The target was the GTP-binding protein HflX from Belnapia rosea, possibly just one domain of it.

Target sequence: MQAMCDPQQTLQHNPMVEDLLVLPYAKQGLIGEVYESAWVLSEEHDETGRVLRVRGLPGAITRLQRSLAAH

Starting minibinder: SLRRRMLRFLLRLYAGGLSESRVSRTLSDLIREFRRLVRRSRRGSRRVRREALILRSIIRAARNQGFKELADKYERRLREVEREEEALANQ

Predicted structure:
């Protein structure tokens, strides 16, 4: 367990980022994983698929992106 | 369309394997096309805001793939275009 950090430094070390994900319509089944792994701030539709603005840990967002790219 | 090109490129960046020259050329082209959109659009355009977000996501993905200098360069250029858009919105 790490020692308690300075509160101001804790705010400066917030790892959460906002990003944009595209969920192709062929991969609609991944929508649940997105909602479980990140905070969905908004959802819109595009001819490419669902366009999701999200906030989450960088690693979680990267993992979601790989799932989208692999399929 | 510009949106479709940007979204497909974003997915390609996630998969990796793109050369630095390919990434640089595509980013340059995309930002140039985005600047044209900004100049043709009325202020407060929802389309401009959406495409700016996609470009920011592309730049972040490029940085994560190891193209940090390109990402810094094009982030600066994107901010310049966004300032143009803000100036137009205030007229």
């Amino acid at each position: 367990m790490q020692a308690m950090c300075d509160p101001q430094q804790t705010l400066q070390h917030n790892p959460m980022v906002e990003d944009l994900l595209v969920l192709p319509y062929a991969k609609q089944g991944l929508i649940g994983e997105v909602y479980e792994s990140a905070w969905v701030l908004s959802e819109e539709h595009d001819e490419t698929g669902r366009v999701l603005r999200v906030r989450g840990l960088p690693g979680a967002i990267t993992r979601l992106q790989r799932s989208l790219a692999a399929h | 369309s510009l949106r479709r090109r940007m979204l497909r490129f974003l997915l390609r960046l996630y998969a990796g394997g793109l050369s630095e020259s390919r990434v640089s050329r595509t980013l340059s082209d995309l930002i140039r096309e985005f600047r044209r959109l900004v100049r043709r659009s009325r202020r407060g355009s929802r389309r401009v805001r959406r495409e700016a977000l996609i470009l920011r996501s592309i730049i972040r993905a490029a940085r994560n793939q190891g193209f940090k200098e390109l990402a810094d360069k094009y982030e600066r250029r994107l901010r310049e275009v966004e300032r143009e858009e803000e100036a137009l919105a205030n007229q």

All structures here were generated by a model, and all effects on binding were predicted from them rather than measured.

We began with p.Gly17Glu, which was predicted to bind better than the starting design and was kept. Neither glycine nor glutamate at this binder loop position touched the target steadily. Nearby, the binder's Tyr14 gained packing against target Ala69, so any benefit was probably indirect.

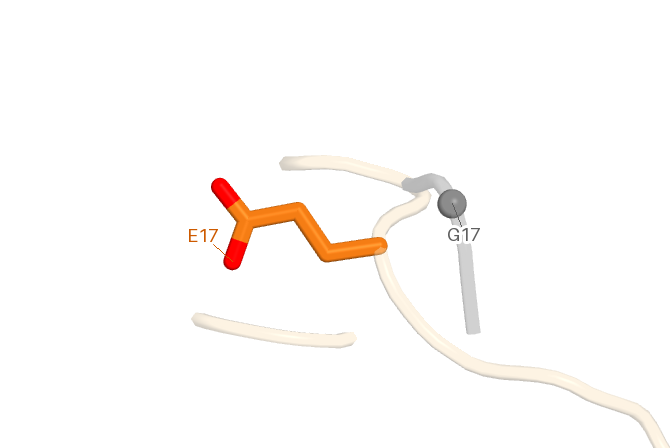
The binder's p.Gly17Glu, old residue in gray and new in orange, with no target residue (blue in these close-ups) near enough to draw. The close-ups each come from a single predicted structure, whose polar contacts are dashed; the text follows the consensus of the predictions, so the two can differ.

Swapping in p.Leu53Phe and p.Arg60Met left a far weaker predicted binder, and we dropped both. In the binder's third helix, Leu53 had rested against target strand residues Glu18, Asp19, Leu20 and Arg53, while Arg60 formed a salt bridge with Asp19 and leaned on Gln65. The variant could not be placed reliably. A bulky ring may have crowded the strands, and methionine could not supply the salt bridge, but the two effects were not separated.

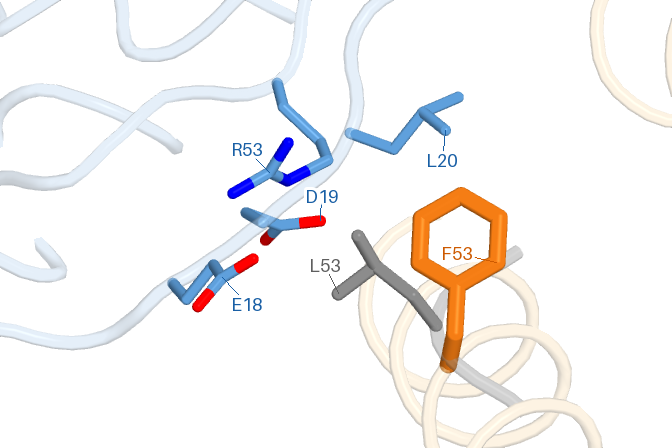
The binder's p.Leu53Phe beside target Glu18, Asp19, Leu20 and Arg53.

The next round brought p.Arg4Lys, p.Leu7Phe, p.Arg50Lys and p.Leu53Phe. What followed was a large predicted impairment, and the set was discarded. The binder's Arg4 and Arg50 had paired with target Glu47 and Glu44, and Leu7 had only grazed the surface. Both lysines preserved the charge, yet no dependable pose emerged. Phe53 was again a suspect, though never tested alone.

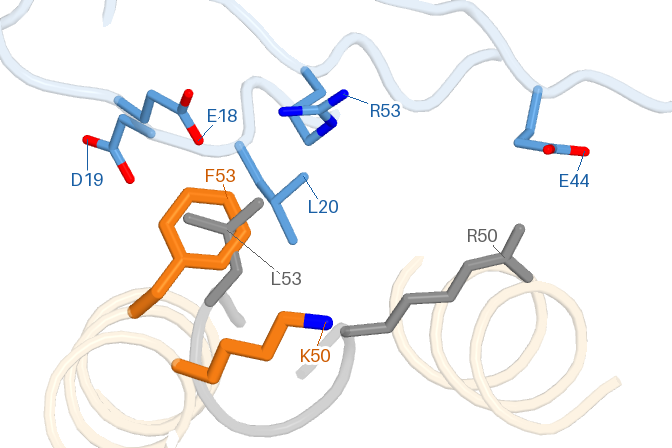
The binder's p.Leu53Phe and p.Arg50Lys with target Glu18, Asp19, Leu20, Glu44 and Arg53.

Versus the best design so far, p.Arg4Asn with p.Leu10Tyr was predicted to bind far worse, so neither stayed. Both sat in the binder's first helix. Asparagine gave up the charge that had paired with target Glu47, and tyrosine put a large ring where leucine had brushed Leu20 and Val22. Either might explain why the model found no convincing pose.

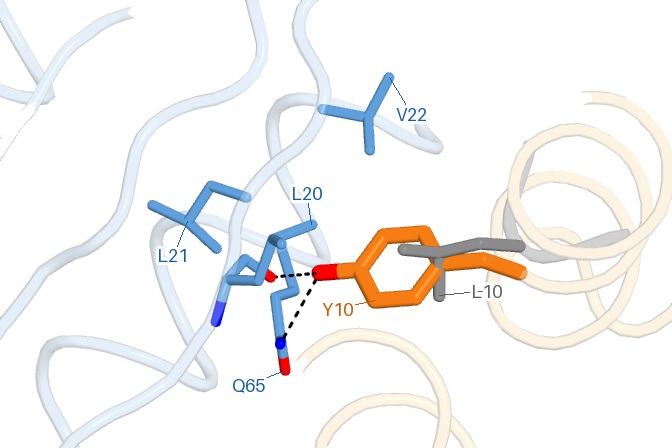
The binder's p.Leu10Tyr near target Leu20, Leu21, Val22 and Gln65.

Introducing p.Arg46Glu gave a weaker predicted binder, and we set it aside. This third-helix position made no steady contact with either charge. The binder's Leu10 gained packing on target Val22, but its Tyr14 lost Gln65 and Ala69. That loss may have mattered, though the contacts did not show how the mutation caused it.

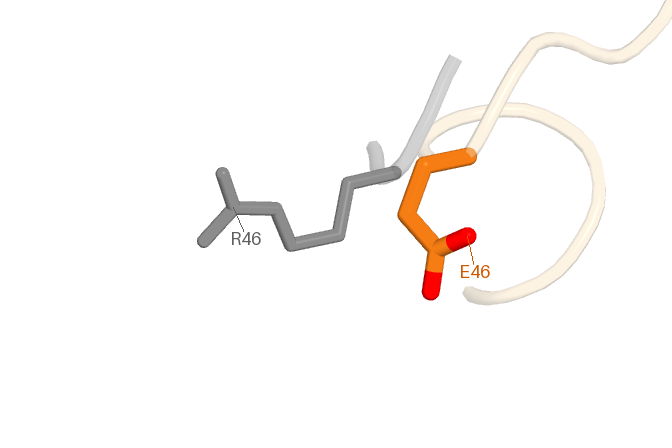
The binder's p.Arg46Glu, with no target residue near enough to draw.

The binder was then changed by p.Leu7Arg, p.Tyr14Val, p.Ser57Val and p.Arg77Glu. The predicted result was a large enhancement, and all four were carried forward. The pose shifted. Where Leu7 had made only glancing contact, Arg7 packed against target Glu44 and Val51 and formed salt bridges with Glu44 and Asp46, a natural match for that acidic patch.

The binder's Tyr14 had hydrogen-bonded to the backbone of target Val22 and reached Gln65, Leu68 and Ala69; the smaller Val14 sat on Val22 and Pro24. Binder Ser57 had hydrogen-bonded to Asp19 and the Leu20 backbone; Val57 offered nonpolar packing against Leu20 and Val22. Position 77, in the fourth helix, stayed clear of the target.

Elsewhere on the binder, Arg3 moved from target Asp46 to Glu44, Arg4 lost its salt bridge to Glu47, Leu10 settled on Val22, and Leu11 left Pro24 and gained Gly49. Better matching of both charged and nonpolar surfaces plausibly drove the gain, but no single mutation could claim it.

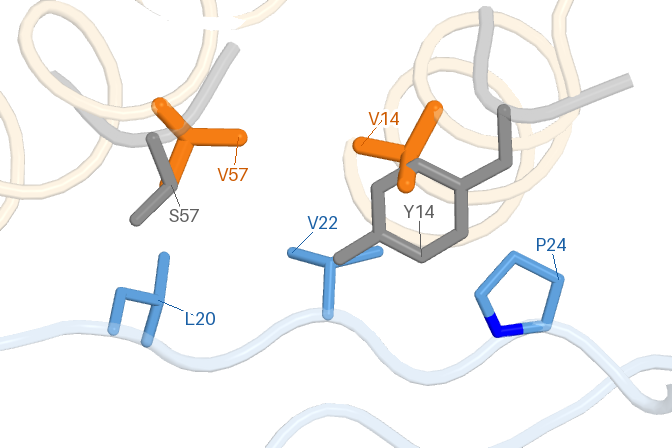
The binder's p.Tyr14Val and p.Ser57Val with target Leu20, Val22 and Pro24.

Against this new best design, we tried p.Arg46Glu again. It was predicted to bind better, and we kept it. The binder's Arg46 had still lacked a steady partner, but Glu46 now formed a salt bridge with target Arg53, apparently outweighing the approach of the binder's Arg49 to that same positive charge. The shifted pose had probably brought the partner within reach, so a mutation's value depended on its background.

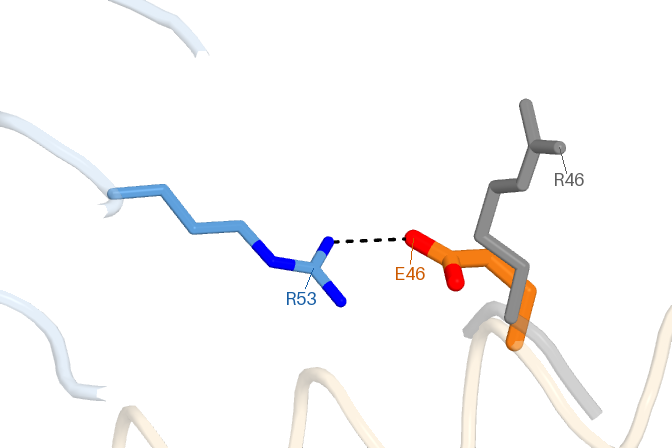
The binder's p.Arg46Glu beside target Arg53.

Swapping in p.Glu46Trp, p.Arg50Lys, p.Leu53His and p.Asn64Gln produced a far weaker binder in the prediction, and none was retained. Tryptophan removed the partner for target Arg53, and histidine put a polar ring where the binder's Leu53 had packed. Binder Arg50 and Asn64 had only skimmed Glu44 and Ala69, making them less likely culprits, but without a trustworthy pose that remained a guess.

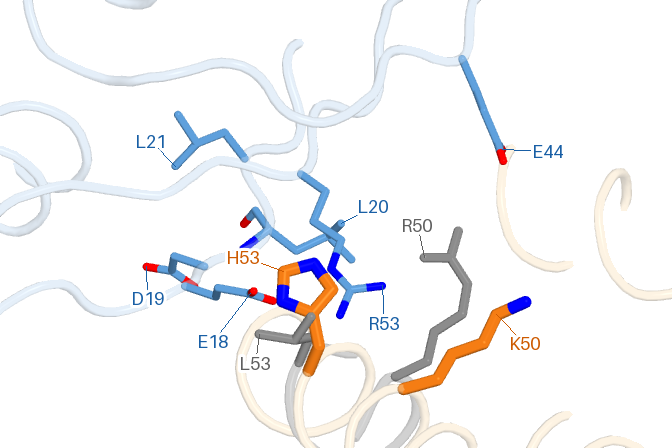
The binder's p.Leu53His and p.Arg50Lys with target Glu18, Asp19, Leu20, Leu21, Glu44 and Arg53.

Next came p.Glu80Arg, with essentially no net effect on predicted binding, so Glu80 stayed. This position in the binder's fourth helix had no steady target contact before or after, which probably explained why reversing its charge mattered so little.

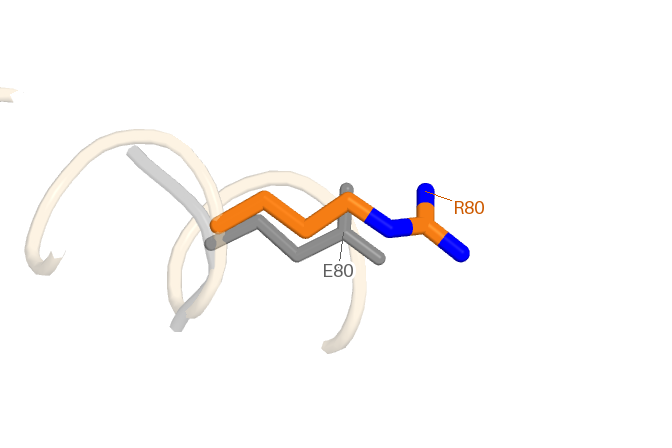
The binder's p.Glu80Arg, with no target residue near enough to draw.

Compared with the best design so far, p.Arg7Glu, p.Leu10Phe, p.Leu11Ala and p.Ile54Arg together were expected to bind far worse, and were dropped. No reliable complex emerged. Glutamate at binder position 7 would have faced the like charges of target Glu44 and Asp46. Alanine shortened a side chain that had packed on Val22, Gly49 and Val51, phenylalanine added bulk over Val22, and arginine brought charge near Leu20. Any of these could have contributed.

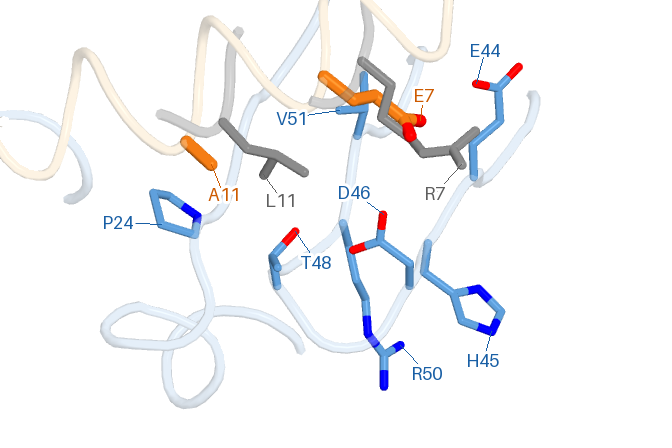
The binder's p.Arg7Glu and p.Leu11Ala near target Pro24, Glu44, Asp46 and Val51.

Putting in p.Val14Arg alone left a far weaker predicted binder, so valine stayed. The binder's Val14 had covered target Val22 and Pro24, and the variant had no credible pose. Since tyrosine had been accommodated here in the earlier pose, the trouble was more likely charge on a nonpolar patch than size alone.

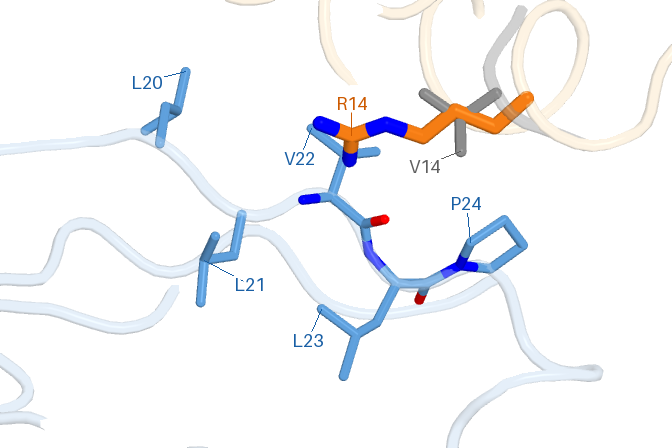
The binder's p.Val14Arg beside the target stretch from Leu20 to Pro24.

We then combined p.Ala15Glu, p.Arg49Gly, p.Leu53Ile and p.Arg60Val. Predicted binding was greatly impaired, and we kept none. Glutamate put charge where the binder's Ala15 had touched target Pro24, isoleucine reshaped the packing at binder position 53, and valine removed the partner for Asp19. Glycine eliminated a possible repulsion from target Arg53, but it also tends to destabilize helices. With the pose uncertain, the blame could not be divided.

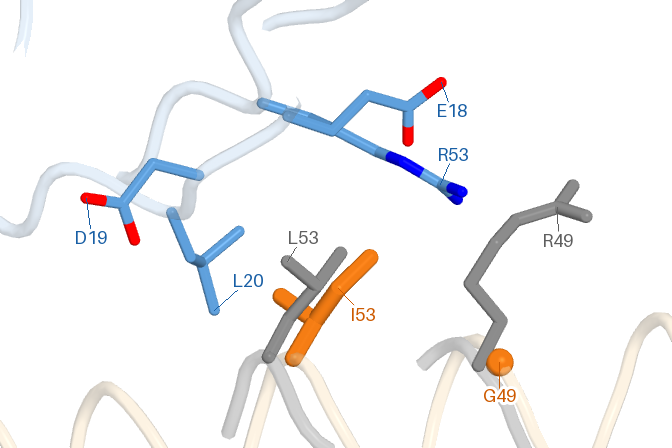
The binder's p.Leu53Ile and p.Arg49Gly with target Glu18, Asp19, Leu20 and Arg53.

Versus the best design so far, p.Leu53Asp was predicted to bind far worse, and it was rejected. This round isolated the binder's Leu53, and the model could no longer settle on a pose. Aspartate offered little packing surface and would have placed negative charge beside target Glu18 and Asp19, a cost that nearby target Arg53 apparently could not offset.

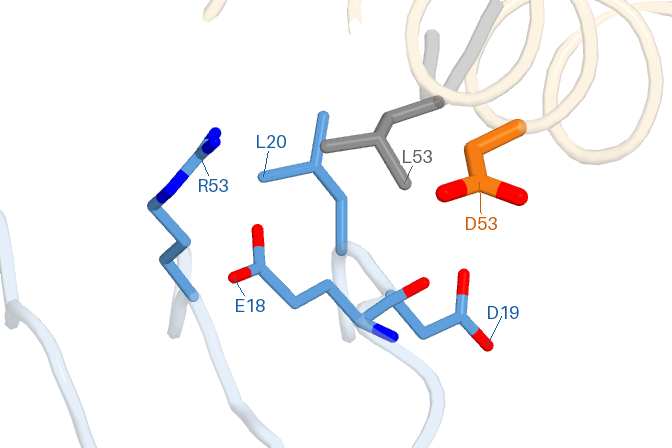
The binder's p.Leu53Asp among target Glu18, Asp19, Leu20 and Arg53.

Swapping in p.Arg3Lys, p.Ala15Ile, p.Val57Trp and p.Arg60Gln gave a far weaker computed binder, which we discarded. Lysine kept the charge that had paired with target Glu44, whereas glutamine lost the one facing Asp19. Isoleucine and tryptophan enlarged small side chains lying against Pro24 and against Leu20 and Val22. Crowding was plausible, but there was no reliable pose to confirm it.

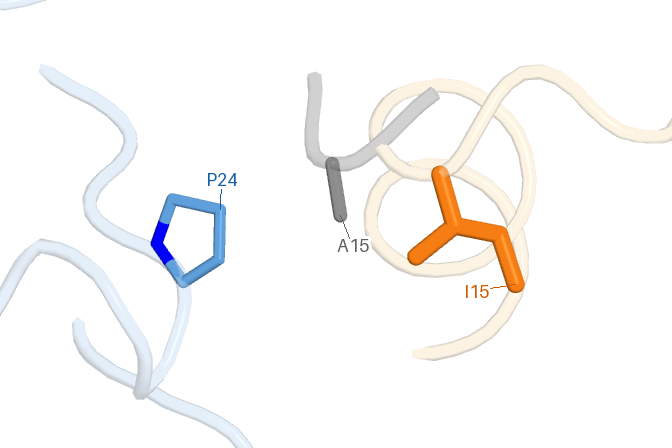
The binder's p.Ala15Ile beside target Pro24.

The binder was next changed by p.Arg3Met. Predicted binding was about the same, and arginine stayed. Arg3 had packed against target Glu44 and formed a salt bridge with it, while methionine made no steady contact. That bridge seemed dispensable, perhaps because the binder's Arg7 already engaged the same glutamate.

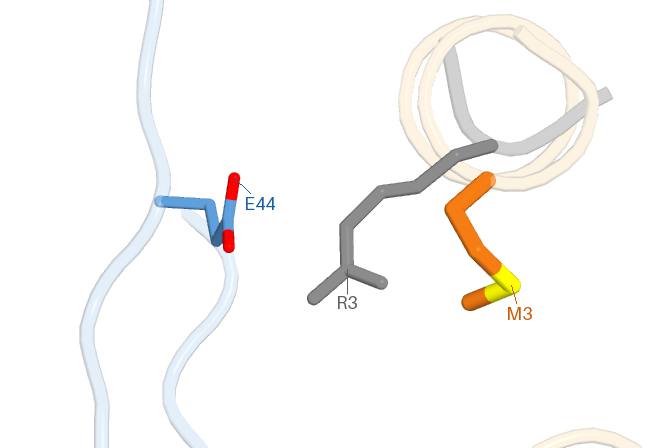
The binder's p.Arg3Met near target Glu44.

Relative to the best design so far, p.Leu27Ala with p.Phe34Glu was predicted to bind better, and both were kept. These positions in the binder's second helix had no steady target contact before or after. The contacts therefore did not explain the gain, though a change in how the binder's own helices packed was possible.

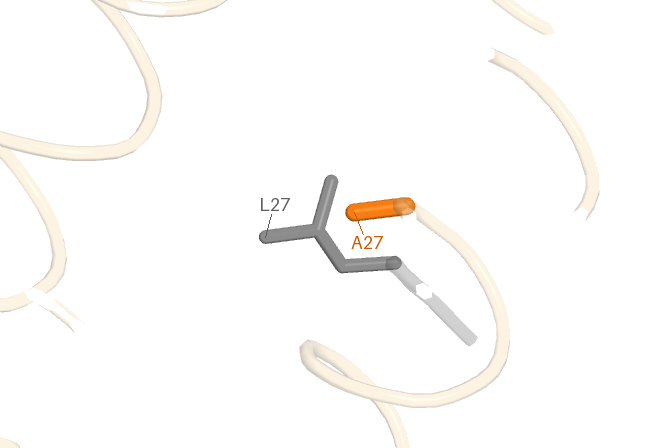
The binder's p.Leu27Ala, with no target residue near enough to draw.

That variant was the best overall, with a confidently modelled interface and far better predicted binding than the start. It carried p.Leu7Arg, p.Tyr14Val, p.Gly17Glu, p.Leu27Ala, p.Phe34Glu, p.Arg46Glu, p.Ser57Val and p.Arg77Glu.

Final sequence: SLRRRMRRFLLRLVAGELSESRVSRTASDLIREERRLVRRSRRGSERVRREALILRVIIRAARNQGFKELADKYERELREVEREEEALANQ

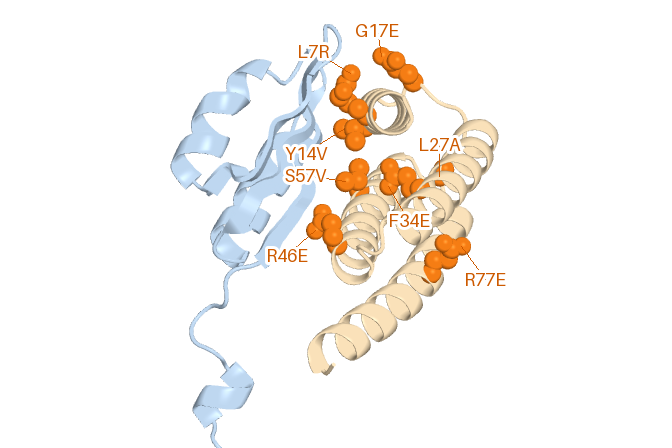
The final complex, with the target in pale blue, the binder in pale orange and side chains that differ from the start as orange spheres.

So what did this target want? The predictions favored modest nonpolar side chains on the binder's first and third helices: Leu10, Leu11, Val14, Ala15, Leu53 and Val57, together covering target Leu20, Val22, Pro24 and Val51. Around them, they favored complementary charges. In the final model, the binder's Arg7 paired with target Glu44 and Asp46, Arg8 with Asp46 and Glu47, Arg49 with Glu18, Arg60 with Asp19, and Glu46 with Arg53. Binder Arg3 and Glu80 appeared replaceable.

The clearest things to avoid were arginine at binder position 14 and aspartate at 53, each damaging on its own in the predictions. Bulkier residues at 10, 15, 53 or 57, an acid at 7 and the loss of Arg60 were also disfavored, though only in combination with other mutations.